The target was Cas2 from Caminibacter mediatlanticus, a CRISPR-associated endoribonuclease, and the sequence used may be just one domain of it. The binding site lay where one face of a helix met neighbouring strands and loops.

The target sequence: MMKWLVCFDISDNKKRNKVVEYLEEFGVRVQKSVFEIELNLNNLNKLKKRLNKTIEKYDSIRFYPVNANQIDKIIILGVKIAPFELSGIKFL

The starting design, a 91-residue minibinder: SSAIKRAFEAQFGGEVPDEFVEFFNVAERAYREGDEELMEFVSEVFAAYYNEEPAKAIARKLGIDPEKYSTPEELARAVLLRLVEKFAPNQ

Predicted complex (target, then binder):
């Protein structure tokens, strides 16, 4: 399965909440407008289509691929949430 | 999954990640079914995932001249179709 950093800028609150709901199926909200997700290509295709139906003309969603060999190289300052911790486990 | 992954490892001379096999499987299905929308999708994602330099390296190992393609998506499509041609079972 492939890992993605997903960043979004969505003006309408209801549409933004819907995007958040869709992304929560595959990962964790790590910042206000940033998700870390993991999914296969079939689910990525479905997710992309669903997001396209939801967003409006000036909204944006960006998918940045994250290779497995880069996970240990992510630098975090401030509140530390382990990168791609997708089991729902938080800092204890 | 195992057999095709080992065939790729022989072709490329090293370990091949599972996601590479996933790209092949989706491209093979798109080709077999004549699903152009799915082929466009898998080509776009391949191009995003293997950004320009890694995709060119893969292409060269498959005998594809990456400089003949105008966009990363066109190169990705060529790479994926060459993989299907070489590694898919005869149908």
């Amino acid at each position: 399965m492939m890992k993605w950093l997903v960043c979004f800028d969505i003006s309408d609150n209801k549409k933004r909440n819907k995007v958040v709901e869709y992304l929560e199926e595959f990962g964790v909200r790590v910042q206000k407008s940033v998700f870390e997700i993991e999914l296969n290509l079939n689910n990525l295709n479905k997710l992309k289509k669903r997001l396209n139906k939801t967003i409006e003309k000036y909204d944006s969603i960006r998918f940045y691929p994250v290779n497995a060999n880069q996970i240990d190289k992510i630098i975090i300052l401030g509140v530390k949430i382990a990168p791609f911790e997708l089991s729902g486990i938080k800092f204890l | 999954s195992s057999a095709i992954k080992r065939a790729f490892e022989a072709q490329f001379g090293g370990e091949v990640p599972d996601e590479f096999v996933e790209f092949f499987n989706v491209a093979e299905r798109a080709y077999r079914e004549g699903d152009e929308e799915l082929m466009e999708f898998v080509s776009e994602v391949f191009a995003a995932y293997y950004n320009e330099e890694p995709a060119k390296a893969i292409a060269r190992k498959l005998g594809i001249d990456p400089e003949k393609y105008s966009t990363p998506e066109e190169l990705a499509r060529a790479v994926l179709l060459r993989l299907v041609e070489k590694f898919a079972p005869n149908q």

Every structure and outcome here came from a prediction model, and real binding may differ.

The target's helix supplied Leu41, Asn42, Leu44, Asn45, Lys48 and Lys49. Beside it, the strands presented Met2, Trp4 and Pro65, with Asn40 and Asn67 in loops. The binder met this surface with its second helix (Glu19, Glu22, Phe23, Val26 and Arg29) and its third (Glu37, Phe41, Glu44, Val45 and Tyr49). A script chose the substitutions, always applying them to the best design so far.

The first design changed the binder's phenylalanine 41 to glutamate. By the model's reckoning, it was a far weaker binder than the starting design. The ring, on the third helix, had rested against the target's Leu41, Leu44, Asn45 and Lys48, whereas the variant could not be placed with confidence. Glutamate might seem a good partner for the nearby lysines, but it probably left the leucines poorly covered and put a charge against a greasy surface.

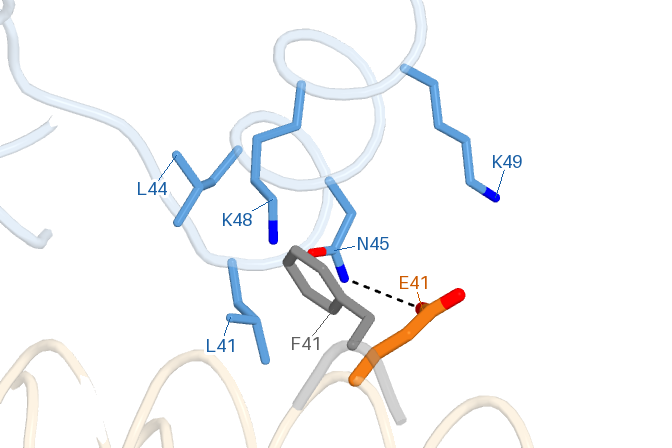
Phenylalanine 41 to glutamate beside Leu41, Leu44, Asn45, Lys48 and Lys49, with the old side chain in gray, the new one in orange and the target's residues in blue. In every panel, a dashed line is a polar contact in that particular model; some don't hold up in repeat predictions, and the text doesn't count them.

Next came valine 26 to tyrosine together with tyrosine 49 to phenylalanine. This variant was predicted to bind much less avidly than the starting design. Val26 had packed against the target's Leu41, and Tyr49 against Met2, Trp4 and Pro65, but no reliable arrangement emerged for the new pair. A large ring may not have fitted in valine's space, though the lost hydroxyl at position 49 could also have mattered.

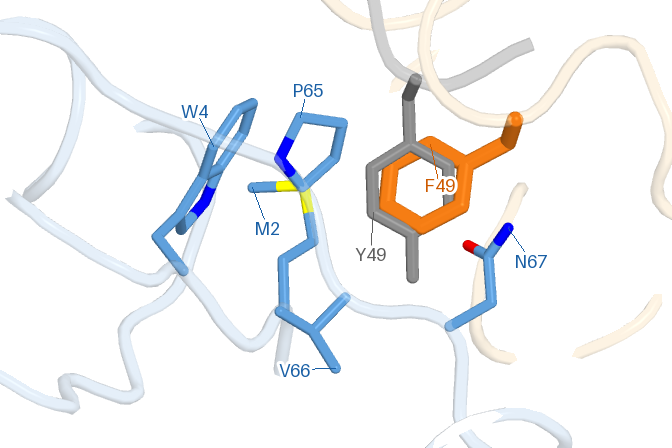
Tyrosine 49 to phenylalanine, with the target's Met2, Trp4, Pro65, Val66 and Asn67.

Changing leucine 38 to methionine, on the third helix, brought a predicted improvement. Leucine had only grazed the target's Asn45, and methionine brushed both Asn42 and Asn45. Elsewhere, the binder's Arg29 lost its hydrogen bond to Asn42, and Tyr49 lost contact with Trp4. The flexible methionine may have settled more comfortably at this edge, but the contacts did not explain the gain. This became the best design so far.

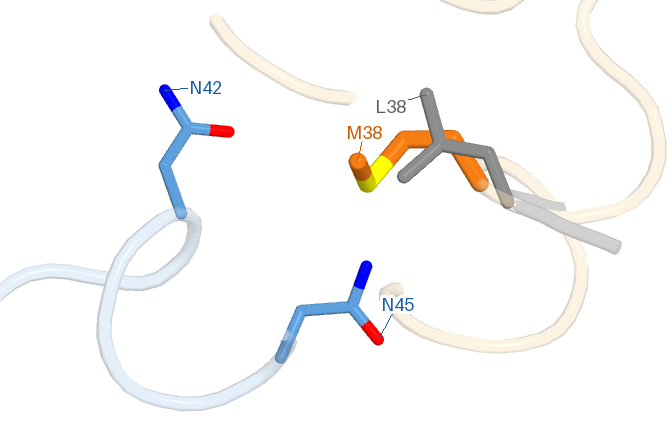
Leucine 38 to methionine, near the target's Asn42 and Asn45.

The following design changed glutamate 22 to aspartate, and the model judged it a far weaker binder than the best design so far. From the second helix, Glu22 had lain against the target's Asn40 and Leu41 and hydrogen-bonded to the Leu41 backbone. With aspartate, the model found no convincing complex. The charge was the same but the side chain was one carbon shorter, which may have made that bond harder to reach in this particular design.

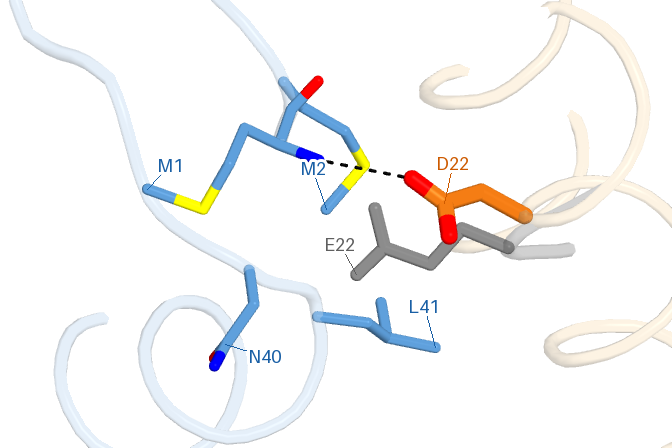
Glutamate 22 to aspartate, with the target's Met1, Met2, Asn40 and Leu41.

With phenylalanine 23 changed to asparagine, the binder was expected to hold the target much less tightly than the best design so far. Phe23 had reached from the second helix to the target's Met2 and Leu41, and without it the binder's position was uncertain. A small polar amide was presumably a poor substitute for a ring spanning those hydrophobic side chains.

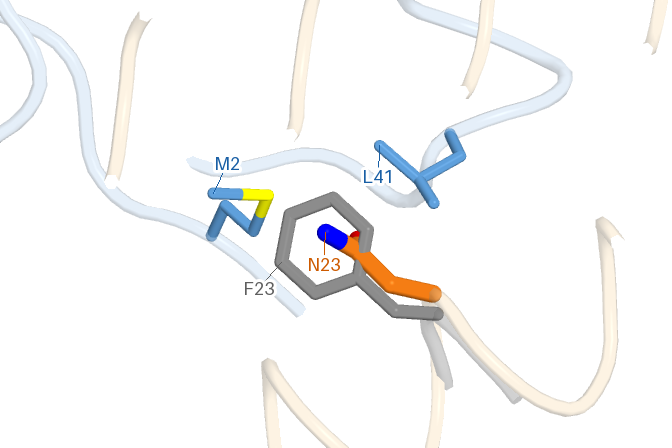
Phenylalanine 23 to asparagine, beside the target's Met2 and Leu41.

Glutamate 22 to aspartate then returned, paired with asparagine 51 to glycine. The predicted result was an improvement. Asp22 kept the backbone hydrogen bond and the packing with the target's Leu41, though not the contact with Asn40, and the binder's Val45 gained contact with Met2. Position 51, in a binder loop, made no lasting contact before or after, yet it was all that separated this design from the one with aspartate alone. Glycine can adopt backbone angles that other residues find costly, so it may have let the helices settle where the shorter acid could reach. Both substitutions were carried forward.

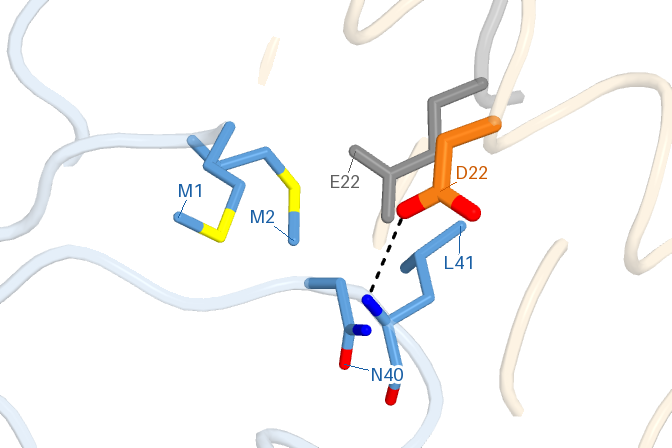
Glutamate 22 to aspartate, shown with the target's Met1, Met2, Asn40 and Leu41.

The next design combined asparagine 25 to glutamate with valine 45 to threonine. In the model's estimation, it was a stronger binder than the best design so far. Position 25, on the second helix, had no steady contact with the target in either form. Val45 had touched the target's Met2, Trp4, Leu41 and Leu44, while the similarly sized but more polar threonine touched only Leu41. That thinner packing did not account for the gain, and neither substitution could be credited alone. Both were kept in the new best design.

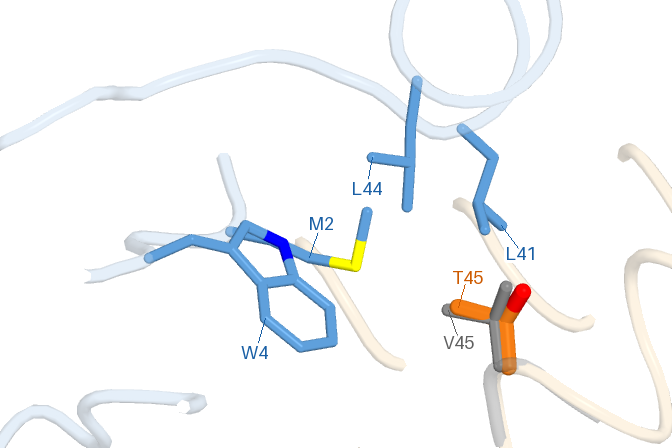
Valine 45 to threonine, with the target's Met2, Trp4, Leu41 and Leu44.

A variant with serine 70 changed to alanine and proline 72 to leucine was predicted to bind about as well as the best design so far. These positions, in a loop and the fifth helix, lay away from the target before and after, so the more hydrophobic side chains had nothing there to grip. The pair was not kept.

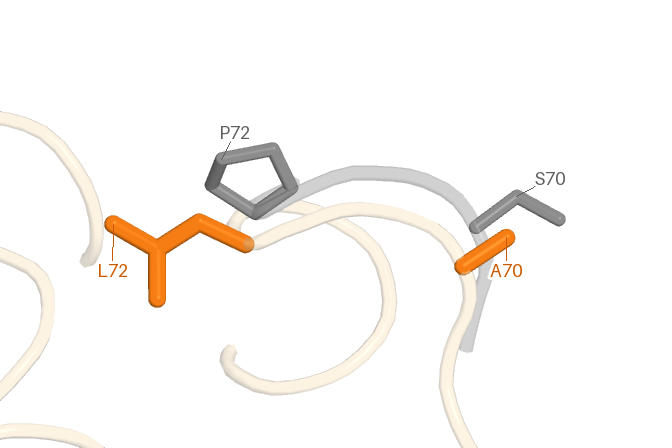
Serine 70 to alanine and proline 72 to leucine, with no target residue close enough to draw.

Glutamate 15 to lysine came out as a neutral change in the prediction. Neither side chain engaged the target from this loop, which probably explained why even a reversal of charge mattered so little. Glu15 stayed.

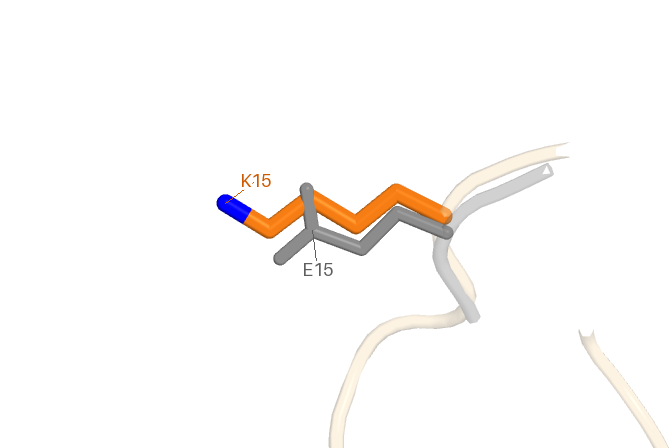
Glutamate 15 to lysine, with no target residue near enough to show.

Phenylalanine 8 to tyrosine and leucine 83 to methionine gave what the model considered about as good a binder as the best design so far. Both were conservative swaps, in the first and fifth helices, and neither position held a contact with the target before or after. They were set aside.

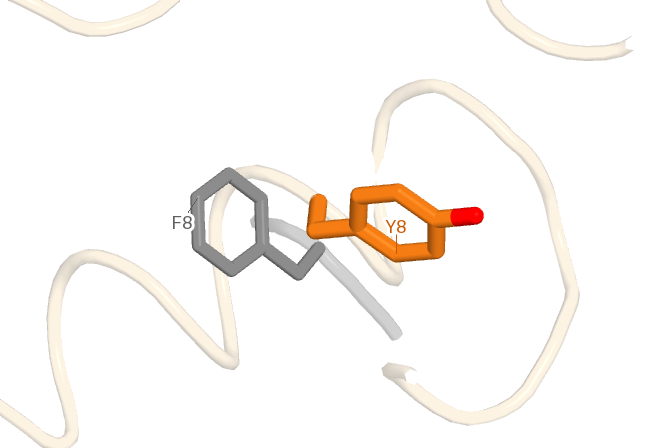
Phenylalanine 8 to tyrosine, with no target residue within drawing range.

Another design changed phenylalanine 8 to methionine and glutamate 28 to tyrosine. It was expected to bind about as avidly as the best design so far, and was not adopted. Position 8 again stayed clear of the target. Position 28 belonged to the second helix, which did meet the target, but neither its acid nor the new ring found a steady partner there.

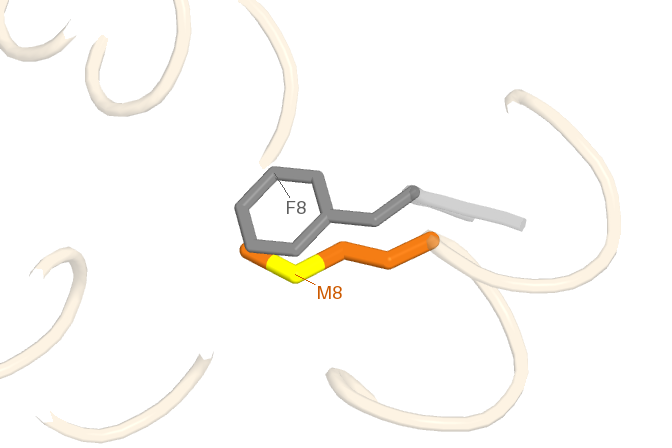
Phenylalanine 8 to methionine, with no target residue close enough to appear.

Glutamate 37 to aspartate with alanine 48 to phenylalanine amounted to a large predicted setback. Glu37 had formed a salt bridge with the target's Lys49, which the shorter aspartate did not maintain. Farther along the third helix, phenylalanine only skimmed the target's Pro65, just as alanine had. The lost charge pair was a plausible cause, though the ring may also have added awkward bulk.

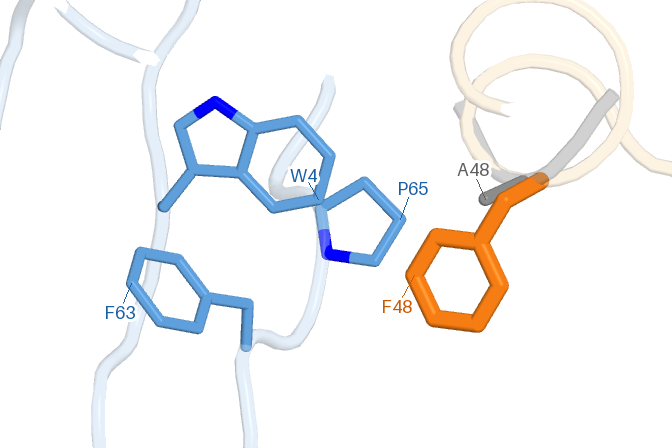
Alanine 48 to phenylalanine, near the target's Trp4, Phe63 and Pro65.

The model rated the next pair, phenylalanine 23 to methionine and threonine 45 to tryptophan, far weaker than the best design so far. Phe23 had covered the target's Met2 and Leu41, and Thr45 had sat against Leu41. The variant had no dependable placement. Methionine may have lacked the ring's broad surface, or tryptophan may have crowded a spot that had accommodated valine and threonine.

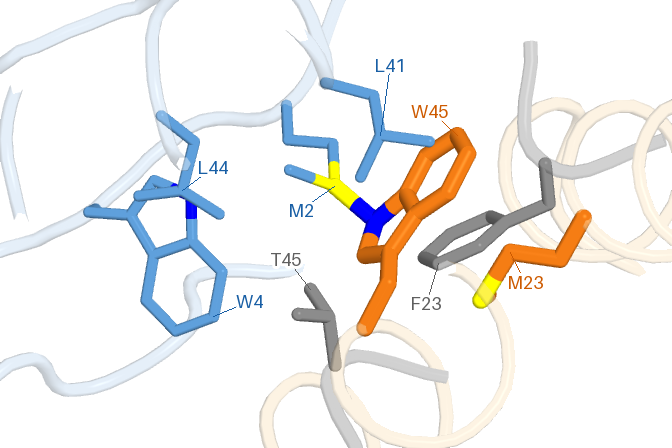
Threonine 45 to tryptophan and phenylalanine 23 to methionine, with the target's Met2, Trp4, Leu41 and Leu44.

Glutamate 37 to tryptophan, combined with tyrosine 49 to phenylalanine, gave a variant predicted to bind less avidly than the best design so far. Trp37 gave up the salt bridge to the target's Lys49 and found nothing in its place. Tyr49 by then packed against the target's Met2, Trp4, Pro65 and Asn67, and phenylalanine preserved all of that. This pointed toward the lost salt bridge, although a role for the hydroxyl could not be excluded.

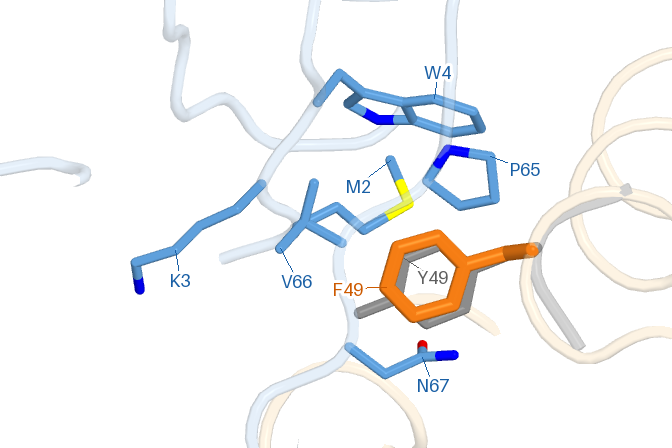
Tyrosine 49 to phenylalanine, with the target's Met2, Lys3, Trp4, Pro65, Val66 and Asn67.

Changing aspartate 22 to tyrosine and tyrosine 49 to glutamate produced a major setback in the prediction. Asp22 had hydrogen-bonded to the target's Leu41 backbone, and Tyr49 had covered the patch around Trp4. The model could not settle on a position for the variant. A bulky ring had replaced a small hydrogen-bond acceptor, and a charge now faced a largely nonpolar surface, so either change might have been responsible.

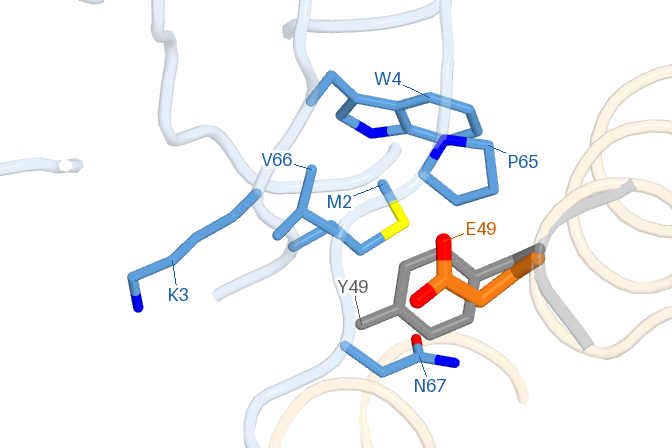
Tyrosine 49 to glutamate, with the variant laid onto the earlier design's pose beside the target's Met2, Lys3, Trp4, Pro65, Val66 and Asn67.

Glutamate 44 to tyrosine with tyrosine 49 to serine made, by the model's estimate, a far weaker binder than the best design so far. Glu44, originally in a salt bridge with the target's Lys48, now made only glancing contact with it, while Tyr49 lay across Met2, Trp4, Pro65 and Asn67. No trustworthy complex was obtained. Serine offered a hydroxyl but no ring, so lost packing seemed the likelier cause, though the two substitutions were not tested apart.

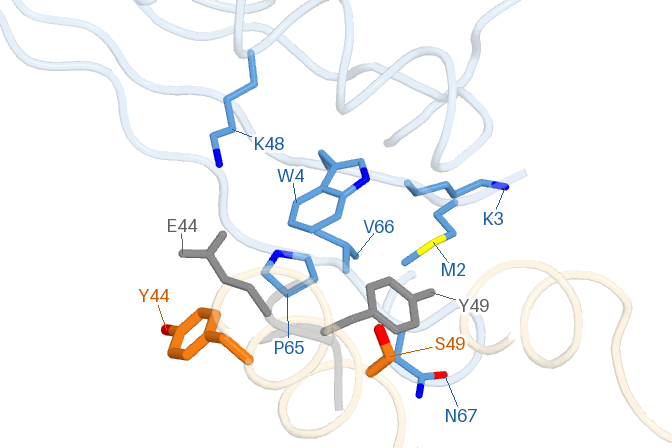
Tyrosine 49 to serine and glutamate 44 to tyrosine, with the target's Met2, Lys3, Trp4, Lys48, Pro65, Val66 and Asn67.

The best design overall carried glutamate 22 to aspartate, asparagine 25 to glutamate, leucine 38 to methionine, valine 45 to threonine and asparagine 51 to glycine. It was predicted to bind far better than the starting design, with a confidently modelled interface.

Its sequence: SSAIKRAFEAQFGGEVPDEFVDFFEVAERAYREGDEEMMEFVSETFAAYYGEEPAKAIARKLGIDPEKYSTPEELARAVLLRLVEKFAPNQ

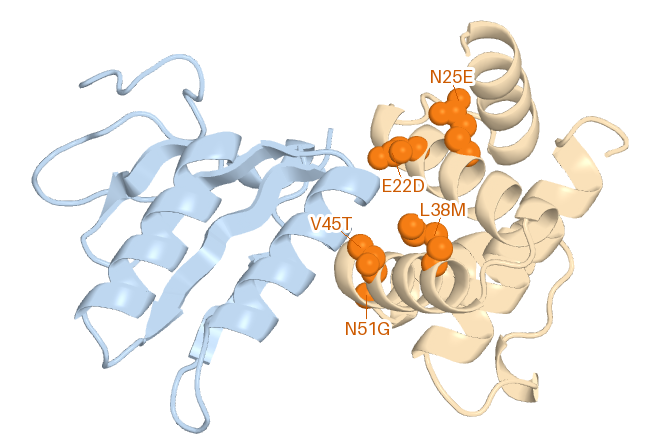
The whole final complex, with the target in pale blue, the binder in pale orange and the side chains that differ from the start as orange spheres.

For this target, the predictions favored a hydrophobic grip centred on its Leu41. The binder's Phe23 and Phe41 supplied aromatic cover, with compact Val26 and Thr45 alongside. An aromatic ring at binder position 49, tyrosine in the best design, covered the target's Met2, Trp4, Pro65 and Asn67, while the binder's Glu19 also leaned on Met2. Around this core, the predictions favored a glutamate at 37 to reach the target's Lys49 and an acid at 22 to hydrogen-bond to its Leu41 backbone. Aspartate served there only when accompanied by Gly51, and methionine was preferred to leucine at 38.

The clearest thing to avoid was a polar or charged replacement for the binder's Phe23 or Phe41. Designs that removed the ring at 49, gave up Glu37 or put large aromatics at 22, 26, 45 or 48 also fared worse in the model, though each of those changes came with a second substitution. Changes at binder positions 8, 15, 28, 70, 72 and 83 made little difference to predicted binding.